The target is a BLUF domain-containing protein from Sphingomonadaceae.

Target sequence: MSNEMISSISYISTARAGLTDADFQAILEEASKRNETLGLTGLLTFNGLNFMQTLEGSKKSVGECIRLIEADRRHDGLVFFDRREIKHREFPDWRMAGIMVGQDRQHGKAQLDEILSAAEIAPETRKHFESFQSFGTPAQ

Starting nanobody, numbered sequentially: QVQLQESGGGLVQPGGSLRLSCAASGSDEHINGMGWYRQPPGKQREWVATIHSSGRIGYADSVKGRFAISRDNAKNTVYLQMNDLKPEDTAVYYCNARGQVQSSWGQGTQVTVSS

Here is the predicted structure of the unmutated complex.
């Protein structure tokens, strides 16, 4: 019986030109199935231009998923900006939550508020996704 | 696709209470969580409360301590007990059932808090 630490990684990337909302739904379905098998949880957001994702689980499962993410042609320009070992999952109820954000995304803020409501979510994690949502909204 | 039936809305005075119910039927996917959102007049829909299949509960800051969500698993029904209601709680309240990727929404029930 070991006290397993949870690996948590976060990245931002640029979506392939022409990627649609339907493509995003397909990505979510694939990610959810894989996360179920690998024991991963997380949040994936899309603002029409960029993806931002946090992914958490065992070191082995996260490492396997990173290789798949790096090979995925639906995005490029990956920047891993956060990597932590944590005691409790930040997204324990979400095999892969998926949110489209920005000015043309109905209910995106409300859905993000729901997902980020967990007490275990670190302030920096919350700020990353909240900033990403604001980045996708043009200034008037 | 899950079908949701909301009930319990109405007109209430400030400081009053209401209890909303949402019964889920149809089961073409697993429900991972159920909860409530609301849409105040002239505003965007906002999250209120969720009870996850794990039993974890979340509340929006604006309702913490006043609202309580609960679930009857045998009936696939969630309840929202709303106490100490304020005029800013006036909204159409929508039940939401979350599957793996997609959500189902009810048609909404009006709650009006006015003297």
């Amino acid at each position: 019986m070991s006290n397993e630490m949870i690996s948590s990684i976060s990245y931002i990337s640029t979506a392939r030109a022409g990627l649609t909302d339907a493509d995003f739904q397909a990505i979510l379905e694939e990610a959810s199935k894989r996360n179920e098998t690998l024991g991963l949880t997380g949040l994936l957001t899309f603002n029409g231009l960029n993806f931002m994702q946090t992914l958490e689980g065992s070191k082995k499962s996260v490492g396997e998923c990173i290789r798949l993410i790096e090979a995925d042609r639906r995005h490029d320009g990956l920047v891993f900006f956060d990597r932590r070992e944590i005691k409790h999952r930040e997204f324990p109820d979400w095999r892969m939550a998926g949110i489209m954000v920005g000015q043309d995304r109905q209910h995106g803020k409300a859905q993000l508020d729901e997902i980020l409501s967990a007490a275990e979510i670190a302030p920096e994690t919350r700020k990353h996704f909240e900033s990403f949502q604001s980045f996708g909204t043009p200034a008037q | 696709q899950v079908q949701l039936q909301e009930s319990g809305g109405g007109l209430v005075q400030p400081g009053g209470s209401l209890r909303l119910s949402c019964a889920a039927s149809g089961s073409d996917e697993h429900i991972n969580g159920m909860g409530w959102y609301r849409q105040p007049p002239g505003k965007q829909r906002e999250w209120v409360a969720t009870i996850h299949s794990s039993g974890r509960i979340g509340y929006a800051d604006s309702v913490k301590g006043r609202f309580a969500i609960s679930r009857d698993n045998a009936k696939n029904t969630v309840y929202l007990q709303m106490n100490d209601l304020k005029p800013e709680d006036t909204a159409v309240y929508y039940c939401n059932a979350r599957g793996q990727v997609q959500s189902s929404w009810g048609q909404g029930t009006q709650v009006t808090v006015s003297s």

All structures and binding changes here are computed predictions, unconfirmed by measurement.

Step 1 puts T50Y+V101H into the starting nanobody, our first incumbent, and we'd expect weaker binding. In CDR2, Y50 still rests against target E114 but lacks the threonine's hydrogen bond. In CDR3, H101 keeps target E29 and loses L28, whose nonpolar side chain may suit valine better.

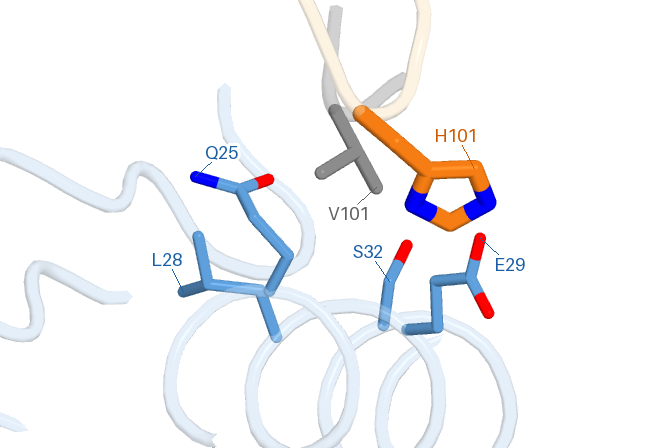
V101H beside target Q25, L28, E29 and S32, with the old side chain gray, the new one orange and the target blue. Each close-up shows one of several predicted models, with close polar atoms joined by dashes; the text counts only contacts that most of the models share.

In step 2, predicted affinity following T50W+R56K+G58A+Q100I turns out much lower. The variant cannot be placed reliably, so its contacts are unknown. The substitutions put at risk T50's hydrogen bond to target E114, R56's salt bridge to target D93, and Q100's hydrogen bonds to target S32 and R95.

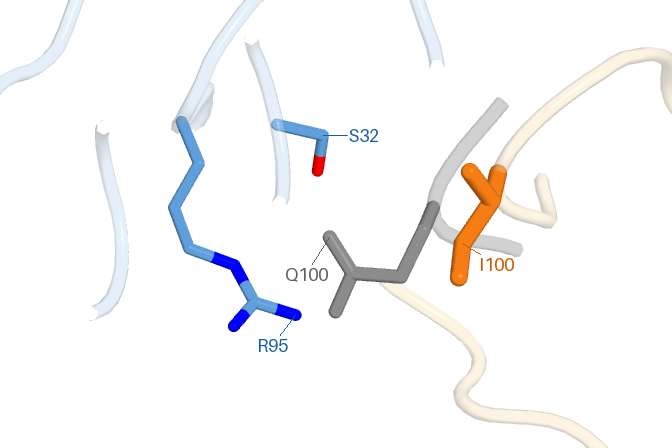
Q100I overlaid on the incumbent's pose, near target S32 and R95.

In step 3, computed scoring of G99S+Q100D+S103N places it above the incumbent. D100 keeps the hydrogen bond to target S32, bonds to the R95 backbone and lies against M96. N103 adds a hydrogen bond to target Q111, while S99 only grazes target W94. Better polar pairing along CDR3 may explain the gain, and all three substitutions carry forward.

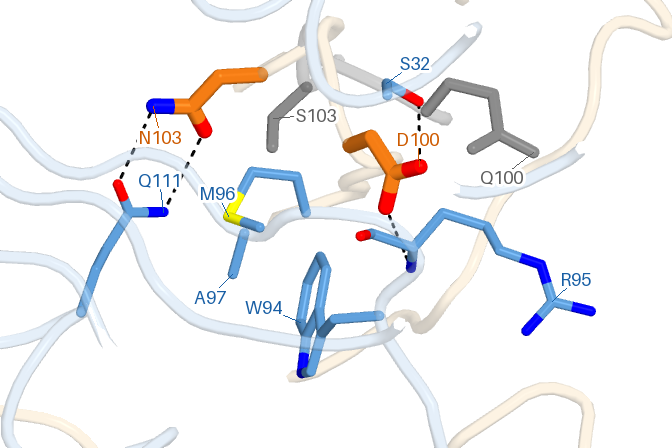
Q100D and S103N with target S32, R95, M96 and Q111.

For step 4's R98N+S99T+D100E+N103D variant, we'd expect much weaker binding than the incumbent's. No dependable complex emerges. Removing R98 forfeits its salt bridge to target E114, and a more negative CDR3 plausibly fits poorly beside that glutamate.

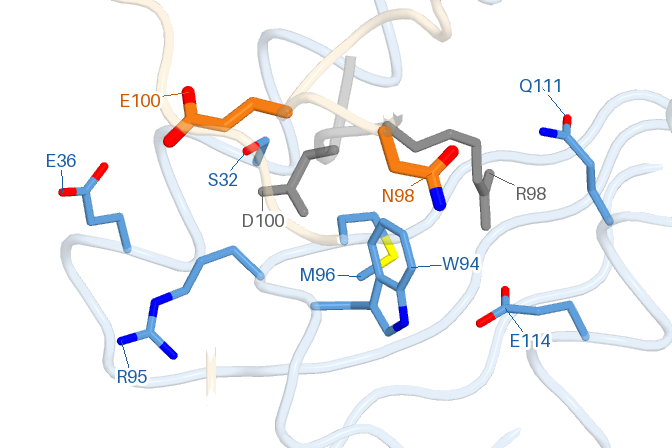
D100E and R98N overlaid on the incumbent's pose, near target S32, W94, R95 and E114.

In step 5, modelled affinity after S54T+S99P+D100S comes out far lower. The binding geometry is uncertain. Serine may be too short to reproduce D100's contacts with target S32, R95 and M96, and proline may distort CDR3.

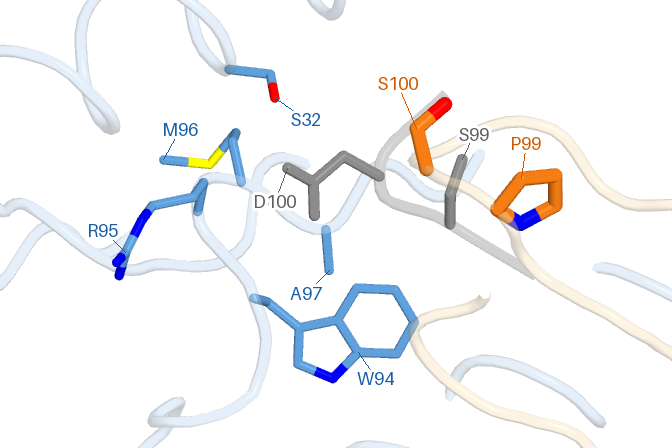
D100S and S99P overlaid on the incumbent's pose, near target S32, W94, R95 and M96.

In step 6, prediction places T50N+N96S+R98Y+D100Y far below the incumbent. The replaced side chains made polar contacts with target E114, Q111 and S32. Without a trustworthy structure, the loss cannot be traced to any one of them.

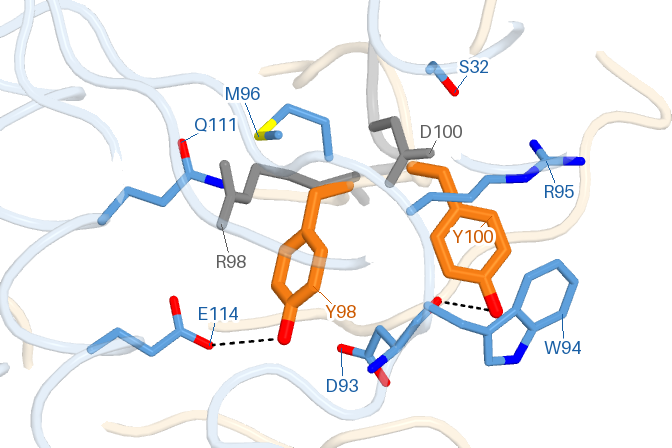
D100Y and R98Y with target S32, W94, R95 and E114.

For S54H+S99W+N103S, step 7, we'd expect weaker binding than the incumbent's. H54 and S103 merely brush target D93 and Q111, where their predecessors made hydrogen bonds, and W99 finds no lasting partner. Binder N32 also loses its hold on target D93 and W94.

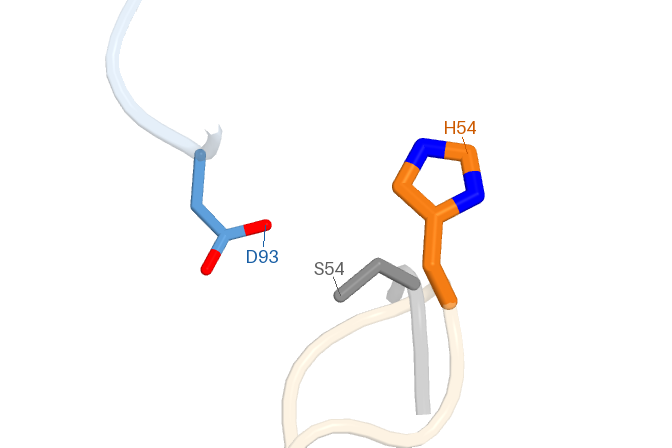
S54H beside target D93.

In step 8, predicted affinity following S54Y+S99H+D100R is much lower. The model settles on no clear arrangement. Arginine would put positive charge near target R95, where D100 fitted, and tyrosine may be too long to keep S54's bond to target D93.

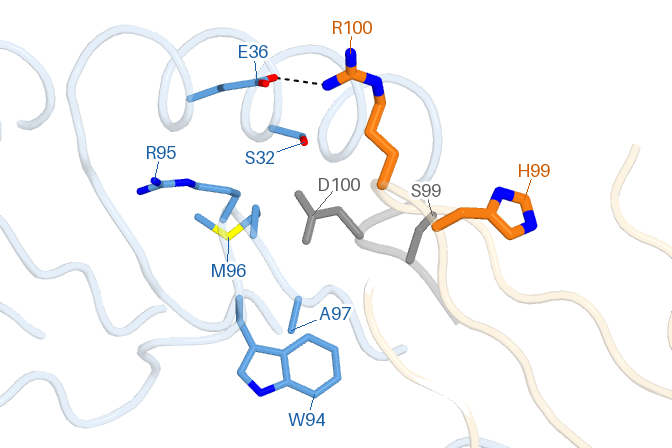
D100R and S99H with target S32, E36, W94 and R95.

In step 9, computed scoring puts H52R+R98F below the incumbent. R52 forms salt bridges with target D93 and E114, where histidine offered packing and a hydrogen bond. F98 still touches target W94 but cannot pair with E114, and binder N96 loses its bond to target Q111. The CDR3 losses seem to outweigh the new charge pairing.

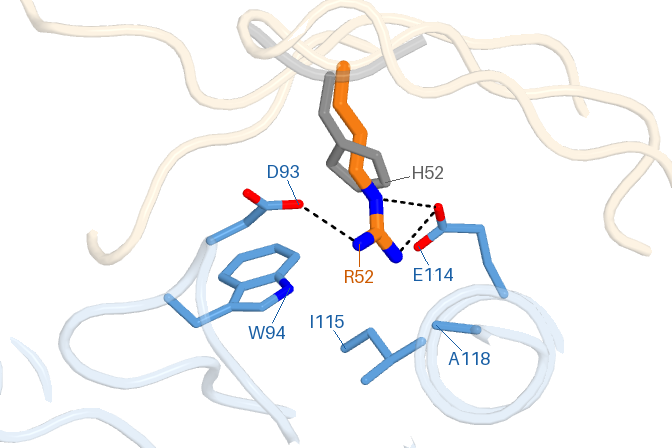
H52R with target D93, W94 and E114.

For step 10's T50N+S99Y+V101T+N103W, we'd expect far weaker binding than the incumbent's. N50 keeps the bond to target E114, while T101 slips off target E29. W103 trades its hydrogen bond to target Q111 for one to E114 and lies against W94, Q111 and I115. Binder N32 and R45 lose hydrogen bonds, but these mixed changes don't explain so large a drop.

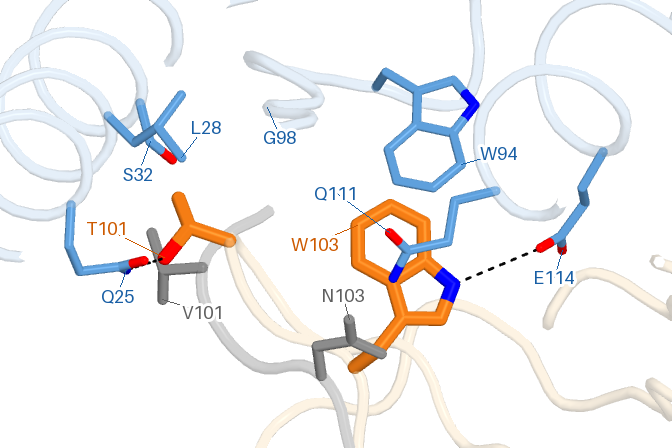
V101T and N103W with target Q25, L28, W94, Q111 and E114.

In step 11, predicted affinity following I31F+H52R turns out higher. R52 again bridges target D93 and E114 and also leans on W94, this time with binder R98 retained. A long, positive side chain appears to suit this acidic pair better than histidine. F31, like I31, has no consistent target contact, though an indirect contribution is possible. Both substitutions join the incumbent.

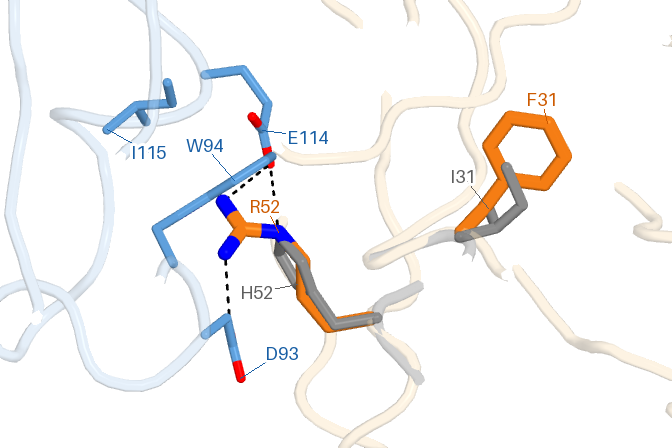
H52R and I31F with target D93, W94, E114 and I115.

In step 12, modelling places R52Y+R56P+V101W far below the incumbent. Y52 preserves packing and hydrogen-bonds to target E114, but the salt bridges from positions 52 and 56 vanish, and P56 scarcely reaches target D93. W101 covers target L28, E29 and S32 yet loses the backbone bond to Q25. Neutralizing CDR2 is a likely cost.

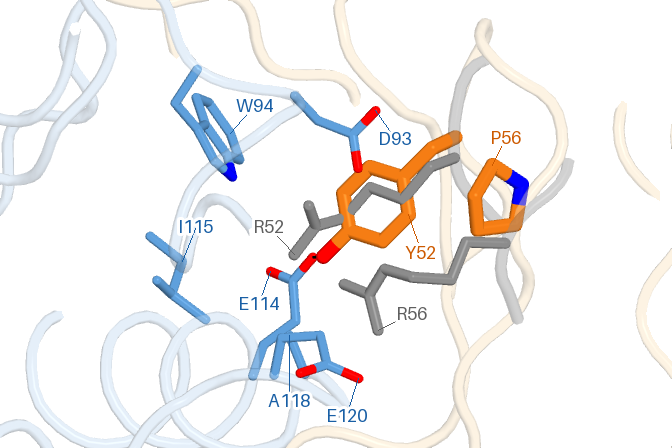
R52Y and R56P with target D93, W94, E114 and E120.

For R52K+R56L+D100R+N103R, step 13, we'd expect much weaker binding than the incumbent's. No reliable structure shows the new contacts. Lysine preserves the charge at 52, but leucine cannot replace R56's salt bridge to target D93, and R100 again reverses the charge near target R95.

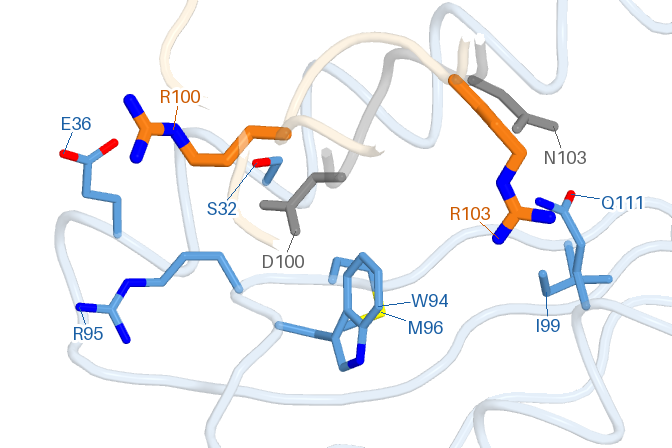
D100R and N103R overlaid on the incumbent's pose, near target S32, R95, M96 and Q111.

In step 14, computed affinity after R52M+V101L+N103Y comes out lower. M52 keeps arginine's packing against target D93 and W94 without its salt bridges, which suggests that charge matters here. L101 reproduces valine's contacts, while Y103 moves its hydrogen bond from target Q111 to E114. Binder R45, N96 and R98 also lose hydrogen bonds.

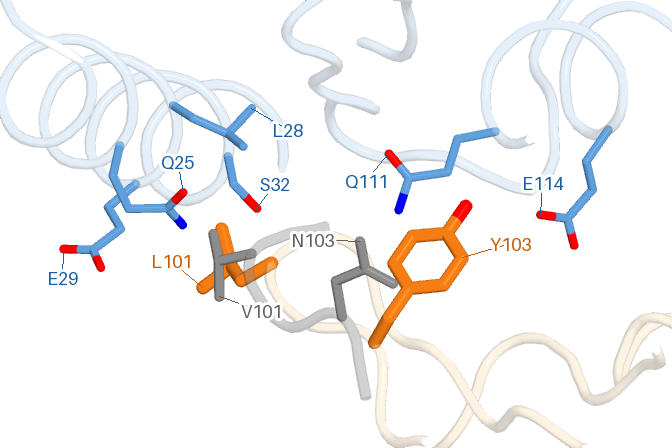
V101L and N103Y with target Q25, L28, E29, Q111 and E114.

In step 15, prediction places N32T+G33A+G58I+Q102L above the incumbent. Where the glycines had no stable contact, A33 in CDR1 meets target W94, and I58 in CDR2 rests on target S117 and A118. T32 exchanges a bond to the target D93 backbone for packing, and L102 stays uninvolved. Binder D100 gains a bond to the target M96 backbone. Filling unused space probably helps, and all four substitutions are kept.

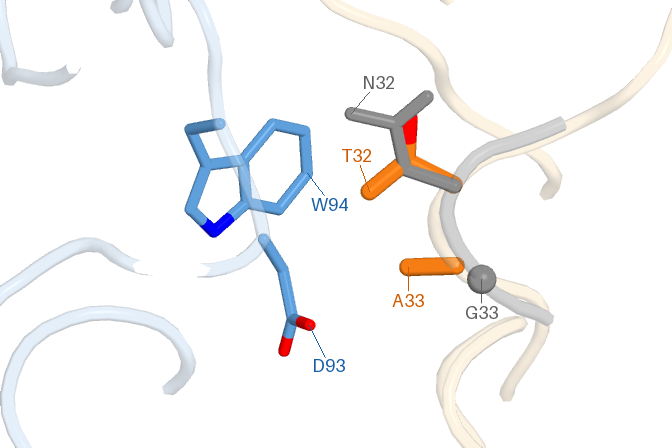
N32T and G33A with target D93 and W94.

For step 16's T32G+R52T+S54N+D100T, we'd expect far weaker binding than the incumbent's. N54 retains the hydrogen bond to target D93, but G32 loses contact and T52 has no salt bridges. T100 only skims target S32 and R95, and binder V101 loses its bond to target Q25. The neutral threonines appear unable to stand in for the charged residues.

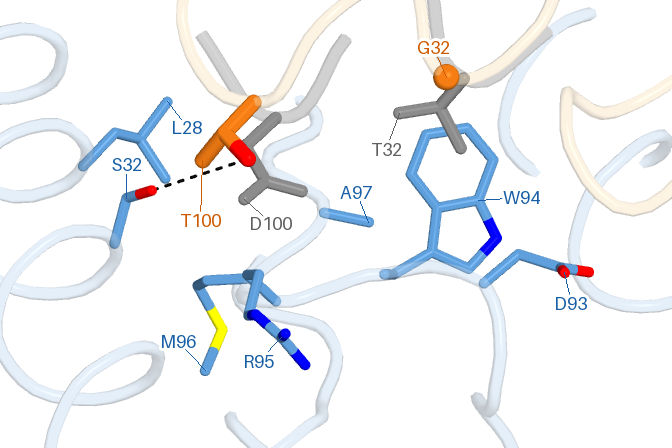
D100T and T32G with target S32, D93, W94, R95 and M96.

The best design comes from step 15 and is predicted to bind far better than the start. It carries I31F+N32T+G33A+H52R+G58I+G99S+Q100D+Q102L+S103N.

Final sequence: QVQLQESGGGLVQPGGSLRLSCAASGSDEHFTAMGWYRQPPGKQREWVATIRSSGRIIYADSVKGRFAISRDNAKNTVYLQMNDLKPEDTAVYYCNARSDVLNSWGQGTQVTVSS

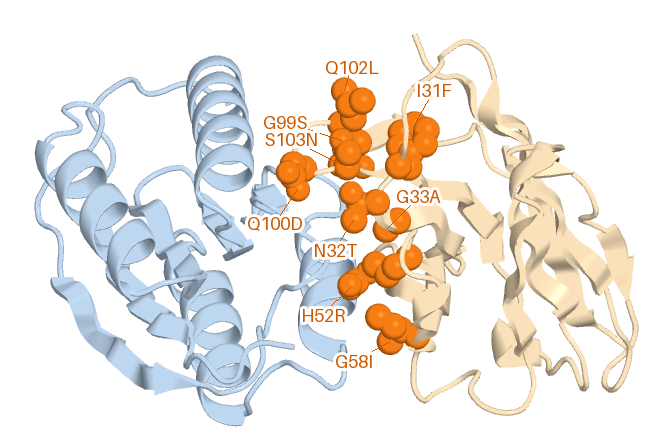
The final complex, with the target pale blue, the binder pale orange and side chains that differ from the start as orange spheres.

The predictions favor positive charge facing target D93 and E114, supplied by binder R52, R56 and R98, with small hydroxyl side chains at 50 and 54 adding hydrogen bonds. In CDR3 they favor aspartate at 100 against target S32, R95 and M96, an aliphatic residue at 101 beside target L28 and E29, and asparagines at 96 and 103 for target Q111. Compact side chains at 32 and 33 against target W94, and a nonpolar one at 58 against target S117 and A118, complete the fit.

They disfavor variants that remove those arginines, replace D100, or put aromatic rings at 50, 54 or 103. Every substitution comes in a group, so these preferences for individual positions remain inferences.